Client: The target is an HK97 gp10 family phage protein from unclassified Candidatus Tectomicrobia, possibly a single domain of it: MAAIEWDEEIAGTLLEGEGERILFDLAEAAVADISELLRAEVEARAPEGVTGALRGSIVSEVEGRPLDGLRGEVFSESPYAAAVEEGRAPGGFPPWRPGSPLHAWVRKRMGVSDREAGHVSYLVARSIARRGIQGRHMFRDALAASEGRIEERVRRLGGEIAEALGG

The starting design is an 87-residue minibinder: MRMRLSERILRRLRAAAAAASAADPDPDDYHLLVDPDGDGRITVAQPRRDGRVILLDVRVEDGRATIDLAVGEDPEEAARLLRRALR

Predicted starting complex, target first:
Amino acid sequence: MAAIEWDEEIAGTLLEGEGERILFDLAEAAVADISELLRAEVEARAPEGVTGALRGSIVSEVEGRPLDGLRGEVFSESPYAAAVEEGRAPGGFPPWRPGSPLHAWVRKRMGVSDREAGHVSYLVARSIARRGIQGRHMFRDALAASEGRIEERVRRLGGEIAEALGG
Amino acid sequence: MRMRLSERILRRLRAAAAAASAADPDPDDYHLLVDPDGDGRITVAQPRRDGRVILLDVRVEDGRATIDLAVGEDPEEAARLLRRALR
Repeated sequence: MAAIEWDEEIAGTLLEGEGERILFDLAEAAVADISELLRAEVEARAPEGVTGALRGSIVSEVEGRPLDGLRGEVFSESPYAAAVEEGRAPGGFPPWRPGSPLHAWVRKRMGVSDREAGHVSYLVARSIARRGIQGRHMFRDALAASEGRIEERVRRLGGEIAEALGG
Repeated sequence: MRMRLSERILRRLRAAAAAASAADPDPDDYHLLVDPDGDGRITVAQPRRDGRVILLDVRVEDGRATIDLAVGEDPEEAARLLRRALR
């Protein structure tokens, strides 16, 4: 059940569920903090040559029910993120014509007309088809770099729970 | 995709939780990094003196990081909650 709305029924159980509400609030804050530190680390590692689109596209979301398990996600809204992260083998042309994500990316990055972007996006698509993309692993490397901070945040959550609920 | 904690890791969680529950030193110093594979995944478990377990799993797949957190009354409940989240 979503805990967004409170009413008389929810208020009636709040007095009995105060400990669970405190645990939920603390756990949600921890997931949000971990999601944000990862988001910032991924953003910092995003390639500079696409920084206007890719870096600005790194977002985080948190969802879940109290104590049933909380989930944070860090991802990119950009169509390029998976290719930059994982890399791409040579082979087929990515879509490159006007209306495609590659065309829009080229136009924005270079500040050029649609026609000029079409020429450049074709050359980029051809290069990708012939050479592929070397993976940058901005998410993988962000996680590896963040292990200590994540562990410390979990330790802090444990202390917060102990302090708030008493022993 | 991993659907549950391995039996070996669960045994280590139980042992850590039992030790933390019995210890007079600060049990918050008990951390168990379970199932690290170096391919963009970490799992942190912190058993608590009161028997609860904080279990966090972070993984990277397909250009996305997923963070799952559960606070269970014991290691088995925490693992079950995370298995649901990991489906």

Where do they meet?

Consultant: The binder's fourth strand pairs with the target's Leu70–Phe75 strand, and its sheet covers a neighbouring helical surface that includes target Ile34, Leu143 and Val154. All structures and binding effects here come from computer prediction, not laboratory measurement. Each step is compared with the baseline, the best design so far.

Client: Do Ile42→Leu and Ala65→Gln give the target a stronger predicted partner?

Consultant: No, an equivalent one, so the baseline stays. Leu42 keeps the contacts with target Leu143 and Glu147 and adds Ile150. Gln65 retains the backbone hydrogen bond to target Val74, reaches Leu38 and bonds to Phe139's backbone. These extra contacts bring no clear gain.

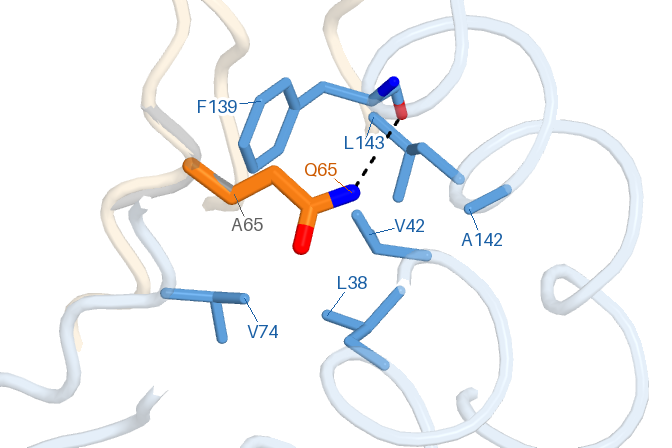
Ala65→Gln near target Leu38, Val74 and Phe139, with the old side chain gray, the new one orange and target residues blue. Throughout, dashed lines are the polar contacts of just the one model drawn; only those that persist from model to model count as bonds in the text.

Client: Is the variant with Val58→Leu and Arg64→Tyr predicted to bind more strongly or more weakly?

Consultant: Far more weakly, with no reliable placement on the target. In the baseline, Val58 rests against target Leu143, while Arg64 forms a salt bridge with target Glu73 and lies against Phe75. Tyrosine cannot supply that charge, though the larger leucine may also be responsible.

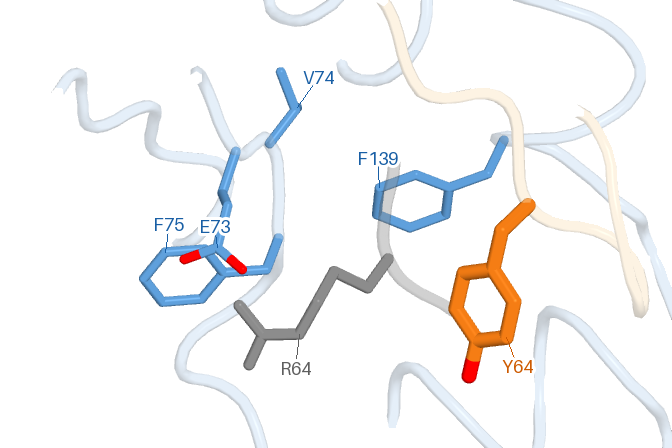
Arg64→Tyr, overlaid on the earlier pose, near target Glu73 and Phe75.

Client: Does predicted binding survive Ile54→Met and Leu56→Tyr intact?

Consultant: No, it weakens sharply, and the docking becomes uncertain. Both sit on the binder's third strand, Ile54 against target Leu157 and Ile161, Leu56 against target Ile34 and Val154. A longer chain and a bulky ring may overfill this hydrophobic surface.

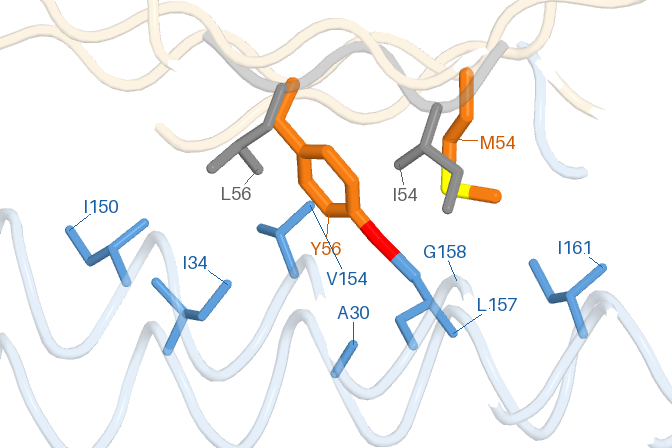
Ile54→Met and Leu56→Tyr near target Ile34, Val154, Leu157 and Ile161.

Client: Would Arg52→Gln with Leu81→Ile make a stronger partner in the model?

Consultant: No, a weaker one. Arg52 only grazes target Leu23, and Leu81, on the binder's second helix, leans on target Asp68. Neither replacement holds a steady contact. The binder shifts, bringing that helix against target Val154, Leu157 and Ile161, while its Val44, Arg48 and Ile54 lose contacts.

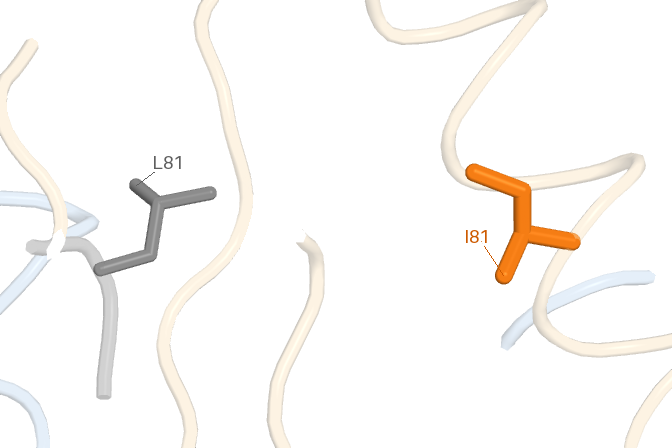
Leu81→Ile, with the old binder overlaid on the new pose and no target residue close enough to draw.

Client: Which describes Asp39→Gln with Asp68→Leu, stronger or weaker predicted binding?

Consultant: Stronger, and this becomes the baseline. Loop position 39 has no steady contact before or after. Binder position 68 trades a salt bridge with target Arg71 for nonpolar contact, plausibly along the arginine's hydrocarbon stem. Binder Ala85 settles against target Gly69 and Leu70, Leu86 takes over its hydrogen bond to Arg71, and binder Arg59 no longer sits near that like charge. Neither mutation can be credited alone.

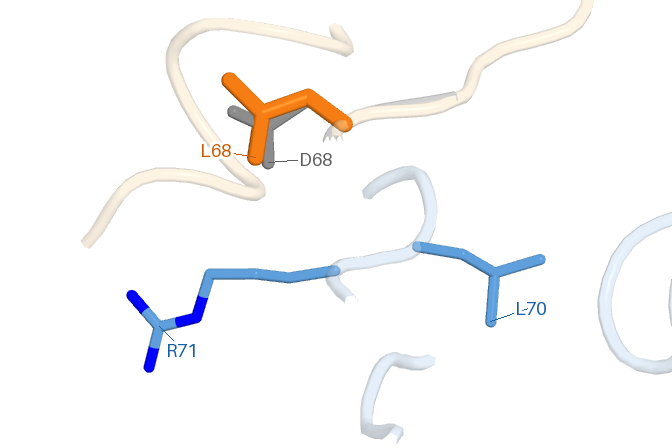
Asp68→Leu beside target Leu70 and Arg71.

Client: Does modelled binding hold up under Ile67→Met and Leu68→Ile?

Consultant: No, it falls steeply, leaving no dependable pose. Binder Ile67 nestles among target Ile34, Ser35 and Leu38 and pairs its backbone with Gly72, while Leu68 lies along target Arg71. Both replacements remain hydrophobic, which suggests that shape matters here.

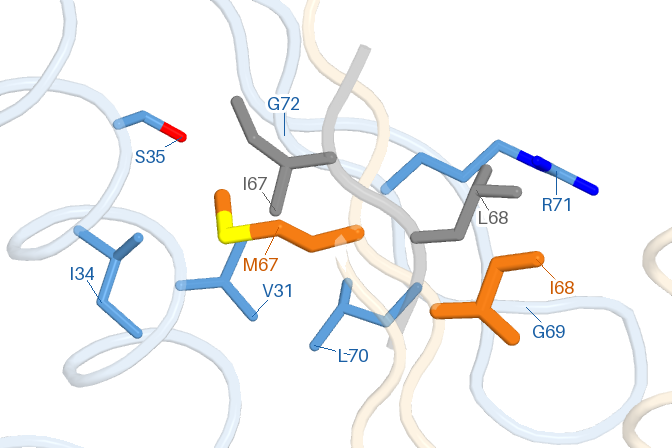
Ile67→Met and Leu68→Ile near target Ile34, Ser35, Arg71 and Gly72.

Client: Are Ala65→Val and Leu69→Asn expected to yield a stronger partner?

Consultant: No, a much weaker one, without a trustworthy placement. Binder Ala65 and Leu69 make backbone bonds to target Val74 and Leu70, respectively. Leu69 also meets target Ala27, Val31 and Leu157, a greasy patch that probably suits a shorter, polar asparagine poorly. Valine's share is unresolved.

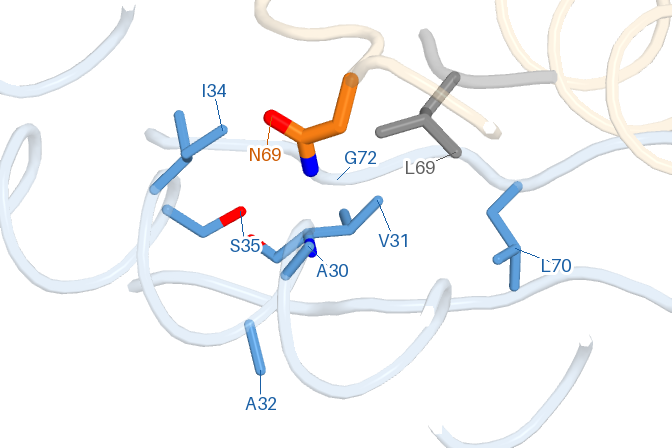
Leu69→Asn, overlaid on the earlier pose, near target Val31 and Leu70.

Client: Is the prediction for Gln46→Arg with Ile67→Thr stronger or weaker?

Consultant: Far weaker. Gln46 brushes target Val154, Arg155 and Gly158, whereas arginine finds no steady partner. Thr67 keeps the backbone bond to target Gly72 but loses Ile34, Ser35 and Leu38. The binder moves, and its Ile42 and Val44 lose their grip. Strand pairing alone seems insufficient.

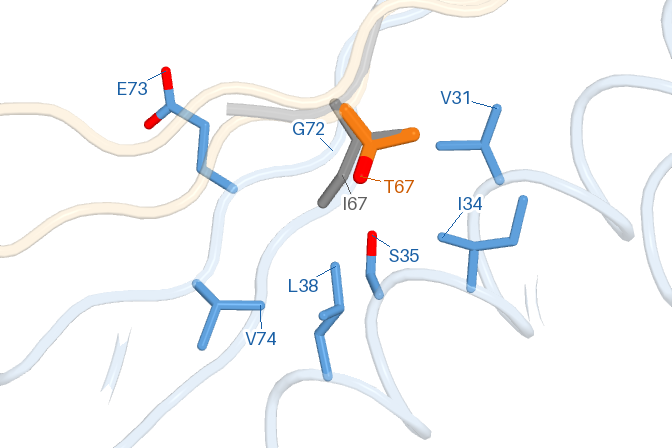
Ile67→Thr near target Ile34, Ser35, Leu38 and Gly72.

Client: Does computed binding withstand Val34→Gln and Ile67→Tyr?

Consultant: No, it weakens greatly, and no convincing pose emerges. Binder Val34, on the first strand, touches target Glu147 and Glu151 in the baseline. Tyrosine may fit badly where Ile67 sits beside target Leu38, but the two effects cannot be separated.

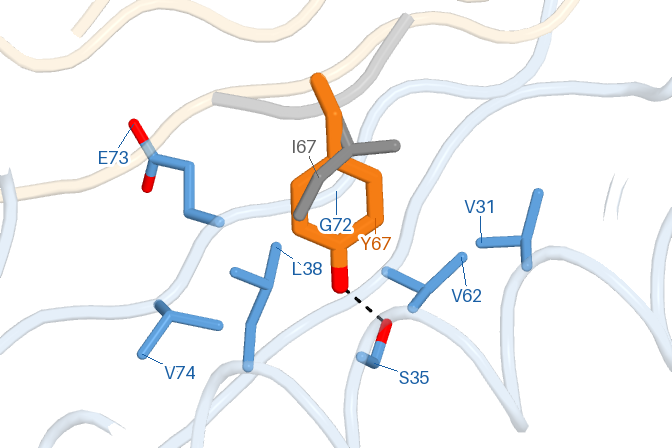
Ile67→Tyr near target Ser35, Leu38 and Gly72.

Client: Do Val44→Ile and Arg64→Tyr offer a stronger predicted partner?

Consultant: No, a far weaker one, with uncertain docking. Isoleucine adds bulk where binder Val44 meets target Val154. Tyr64 has now accompanied two large losses, which points toward the missing salt bridge with target Glu73 without proving it.

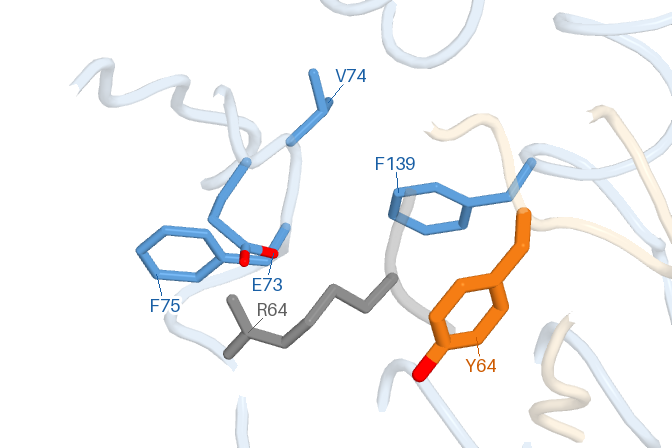
Arg64→Tyr, superposed on the earlier pose, beside target Glu73, Val74 and Phe75.

Client: Should His31→Tyr with Leu69→Val bind more strongly or more weakly?

Consultant: Much more weakly, by prediction. Loop position 31 has no steady contact in the baseline or the variant. Val69 keeps target Val31 and the backbone bond to Leu70 but no longer reaches Ala27 or Leu157. Binder Leu56 also loses target Ile34, although binder Tyr30 gains Glu151.

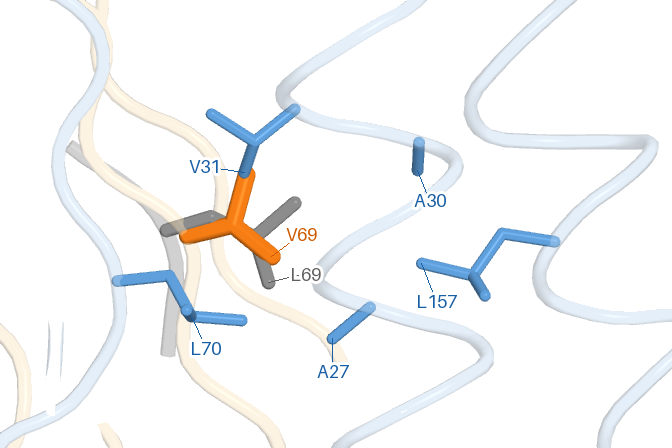
Leu69→Val near target Ala27, Val31 and Leu157.

Client: Does predicted binding come through Pro36→Tyr and Val60→Asp intact?

Consultant: No, it drops sharply. Tyr36 touches target Ala144 and Glu147, where proline only skims the latter. Asp60 keeps target Phe139 but loses valine's contacts with Arg140 and Leu143, and puts a negative charge near target Glu85 and Glu86. Poorer packing and repulsion are likely contributors.

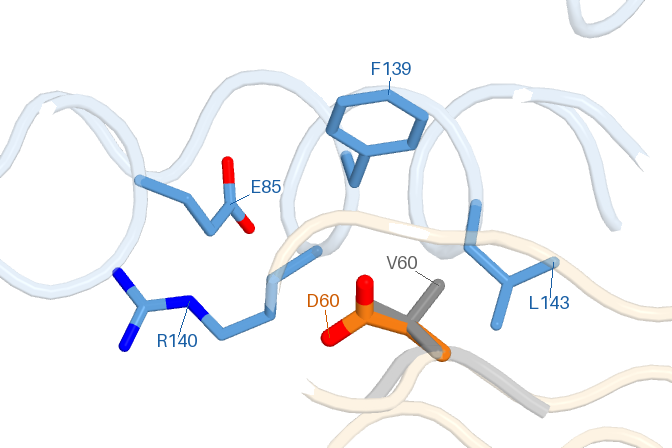
Val60→Asp near target Glu85, Phe139, Arg140 and Leu143.

Client: Would Gly40→Ala with Leu69→Val be a stronger partner in the model?

Consultant: No, a weaker one. Loop position 40 stays at the fringe of target Arg140 and Leu143. Val69 again falls short of target Ala27 and Leu157, and binder Leu56 again loses target Ile34, suggesting that leucine's reach matters.

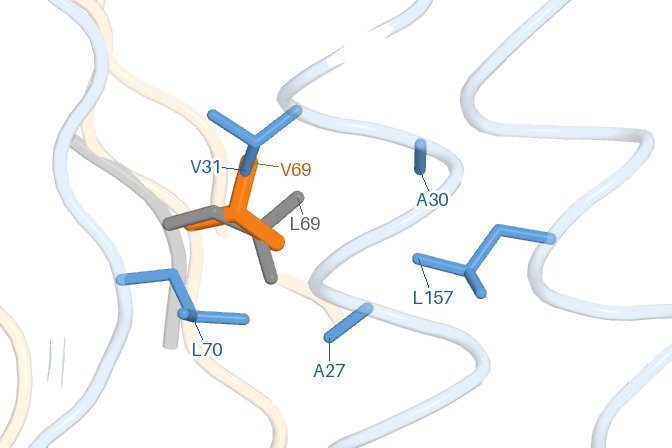
Leu69→Val beside target Ala27, Val31, Leu70 and Leu157.

Client: Which fits Val60→Phe with Asp62→Gln, stronger or weaker computed binding?

Consultant: Weaker. Phe60 touches target Glu85 and Phe139 but gives up Arg140 and Leu143, while loop position 62 loses a faint contact with target Ala82. Even a hydrophobic replacement apparently struggles to match valine's compact fit.

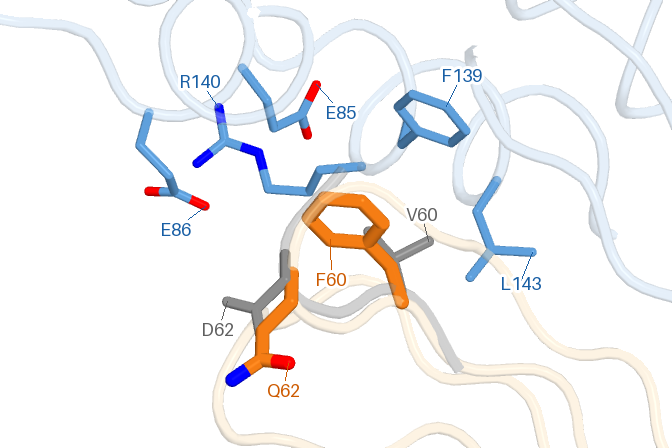
Val60→Phe and Asp62→Gln near target Glu85, Glu86, Phe139 and Leu143.

Client: Does modelled binding survive Val60→Pro and Gly63→Pro?

Consultant: No, it weakens drastically, with no reliable pose. Val60 ends the binder's third strand, and Gly63 lies in the following turn, lightly touching target Phe75 and Phe139, among others. Prolines restrict the backbone and lack an amide hydrogen, so they may distort this hairpin.

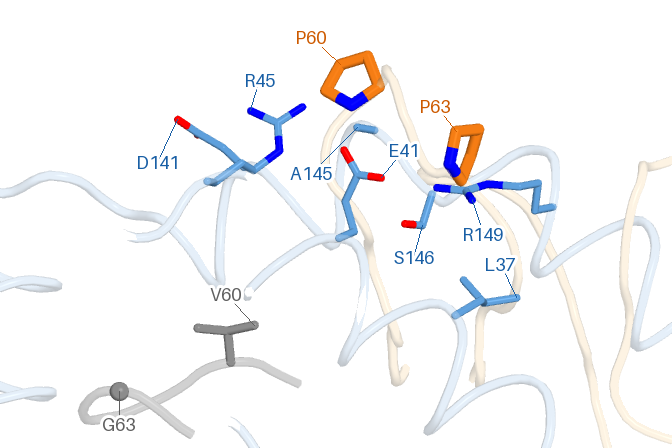
Val60→Pro and Gly63→Pro, overlaid on the earlier pose, with target Leu37, Glu41, Asp141 and Ala145.

Client: Are Gln46→Asn and Leu69→Val predicted to make a stronger partner?

Consultant: No, a far weaker one. Asn46 loses glutamine's light contacts, and Val69 once more misses target Ala27 and Leu157. The binder repositions, its N-terminal residues gaining contacts while its Leu32 and Ile42 lose theirs. All three Val69 variants fare worse, making that mutation the likely common cause.

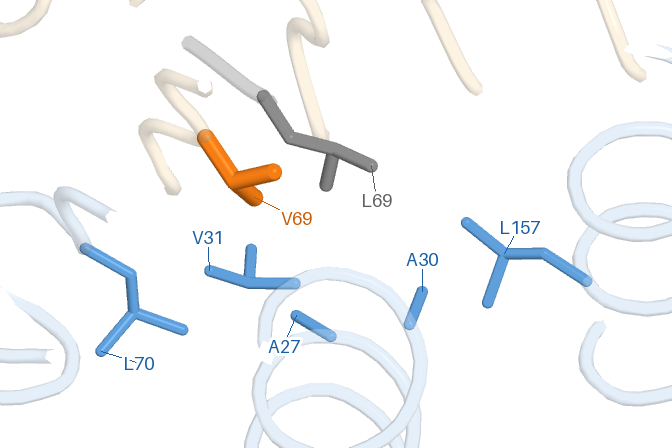
Leu69→Val with target Ala27, Ala30, Val31 and Leu157.

Client: Is Ile67→Phe with Ala70→Val expected to bind more strongly or more weakly?

Consultant: Far more weakly. Phe67 keeps the backbone bond and gains target Glu73 and Val74, but loses Ile34. Binder position 70 stays marginal to target Gly69. Binder Leu81 and Ala85 lose their contacts with the target's Asp68–Leu70 stretch, perhaps because the added bulk nudges their helix away.

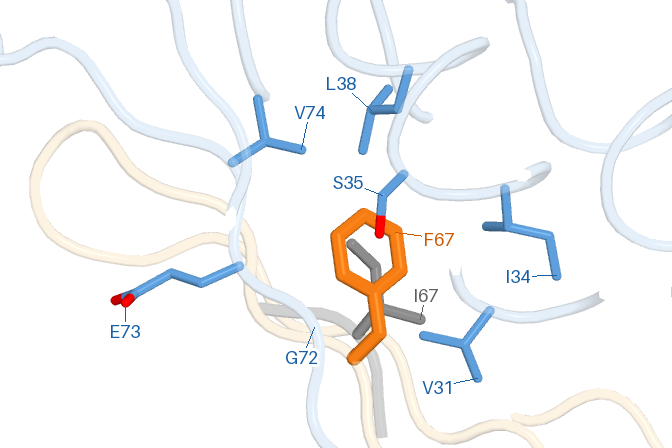
Ile67→Phe near target Ile34, Leu38, Glu73 and Val74.

Client: Does predicted binding survive Pro36→Ser and Glu73→Arg intact?

Consultant: Yes, and it improves, giving a new baseline. Where binder Pro36 only skims target Glu147, serine hydrogen-bonds to it, a natural pairing of hydroxyl and carboxylate. Binder position 73, in a loop, has no steady contact either way. The new bond may explain the gain, but the charge reversal could also contribute.

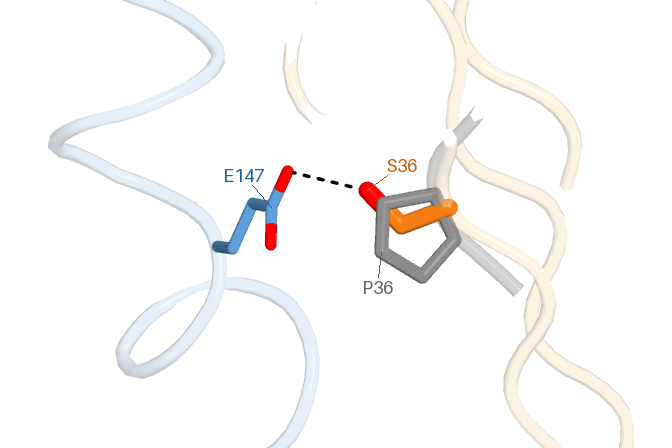
Pro36→Ser beside target Glu147.

Client: Which design is best overall?

Consultant: That last one, carrying Pro36→Ser, Asp39→Gln, Asp68→Leu and Glu73→Arg. Its predicted binding is far better than the start's, and its interface is modelled with confidence. Its sequence is: MRMRLSERILRRLRAAAAAASAADPDPDDYHLLVDSDGQGRITVAQPRRDGRVILLDVRVEDGRATILLAVGRDPEEAARLLRRALR

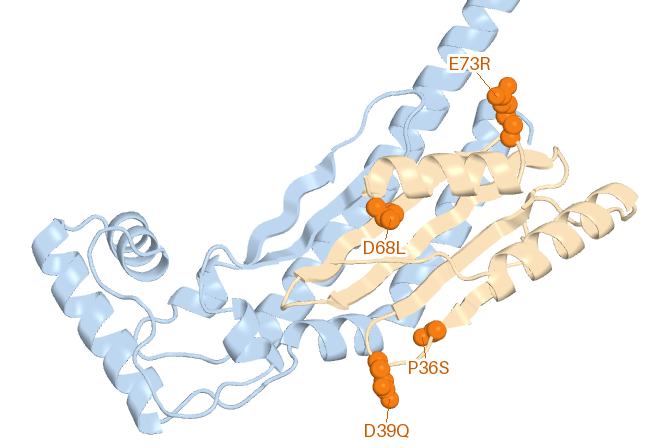
The final complex, target pale blue and binder pale orange, with side chains that differ from the start as orange spheres.

Client: What does this target want from a binder?

Consultant: The predictions favor a strand paired with target Leu70, Gly72 and Val74, supported by well-fitted aliphatic side chains. Binder Ile67 sits against target Ile34 and Leu38, Leu69 reaches target Ala27 and Leu157, and Val60 meets target Phe139 and Leu143. Binder Val44, Ile54, Leu56 and Val58 extend that hydrophobic face. Around it, the favored design has Arg64 for target Glu73, Leu68 along target Arg71 and Ser36 for target Glu147.

Since the mutations come in pairs, individual preferences remain inferences. The predictions disfavor shortening binder position 69, making 67 polar, flexible or aromatic, putting an acid or a large ring at 60, removing the charge at 64 and adding prolines around the hairpin turn.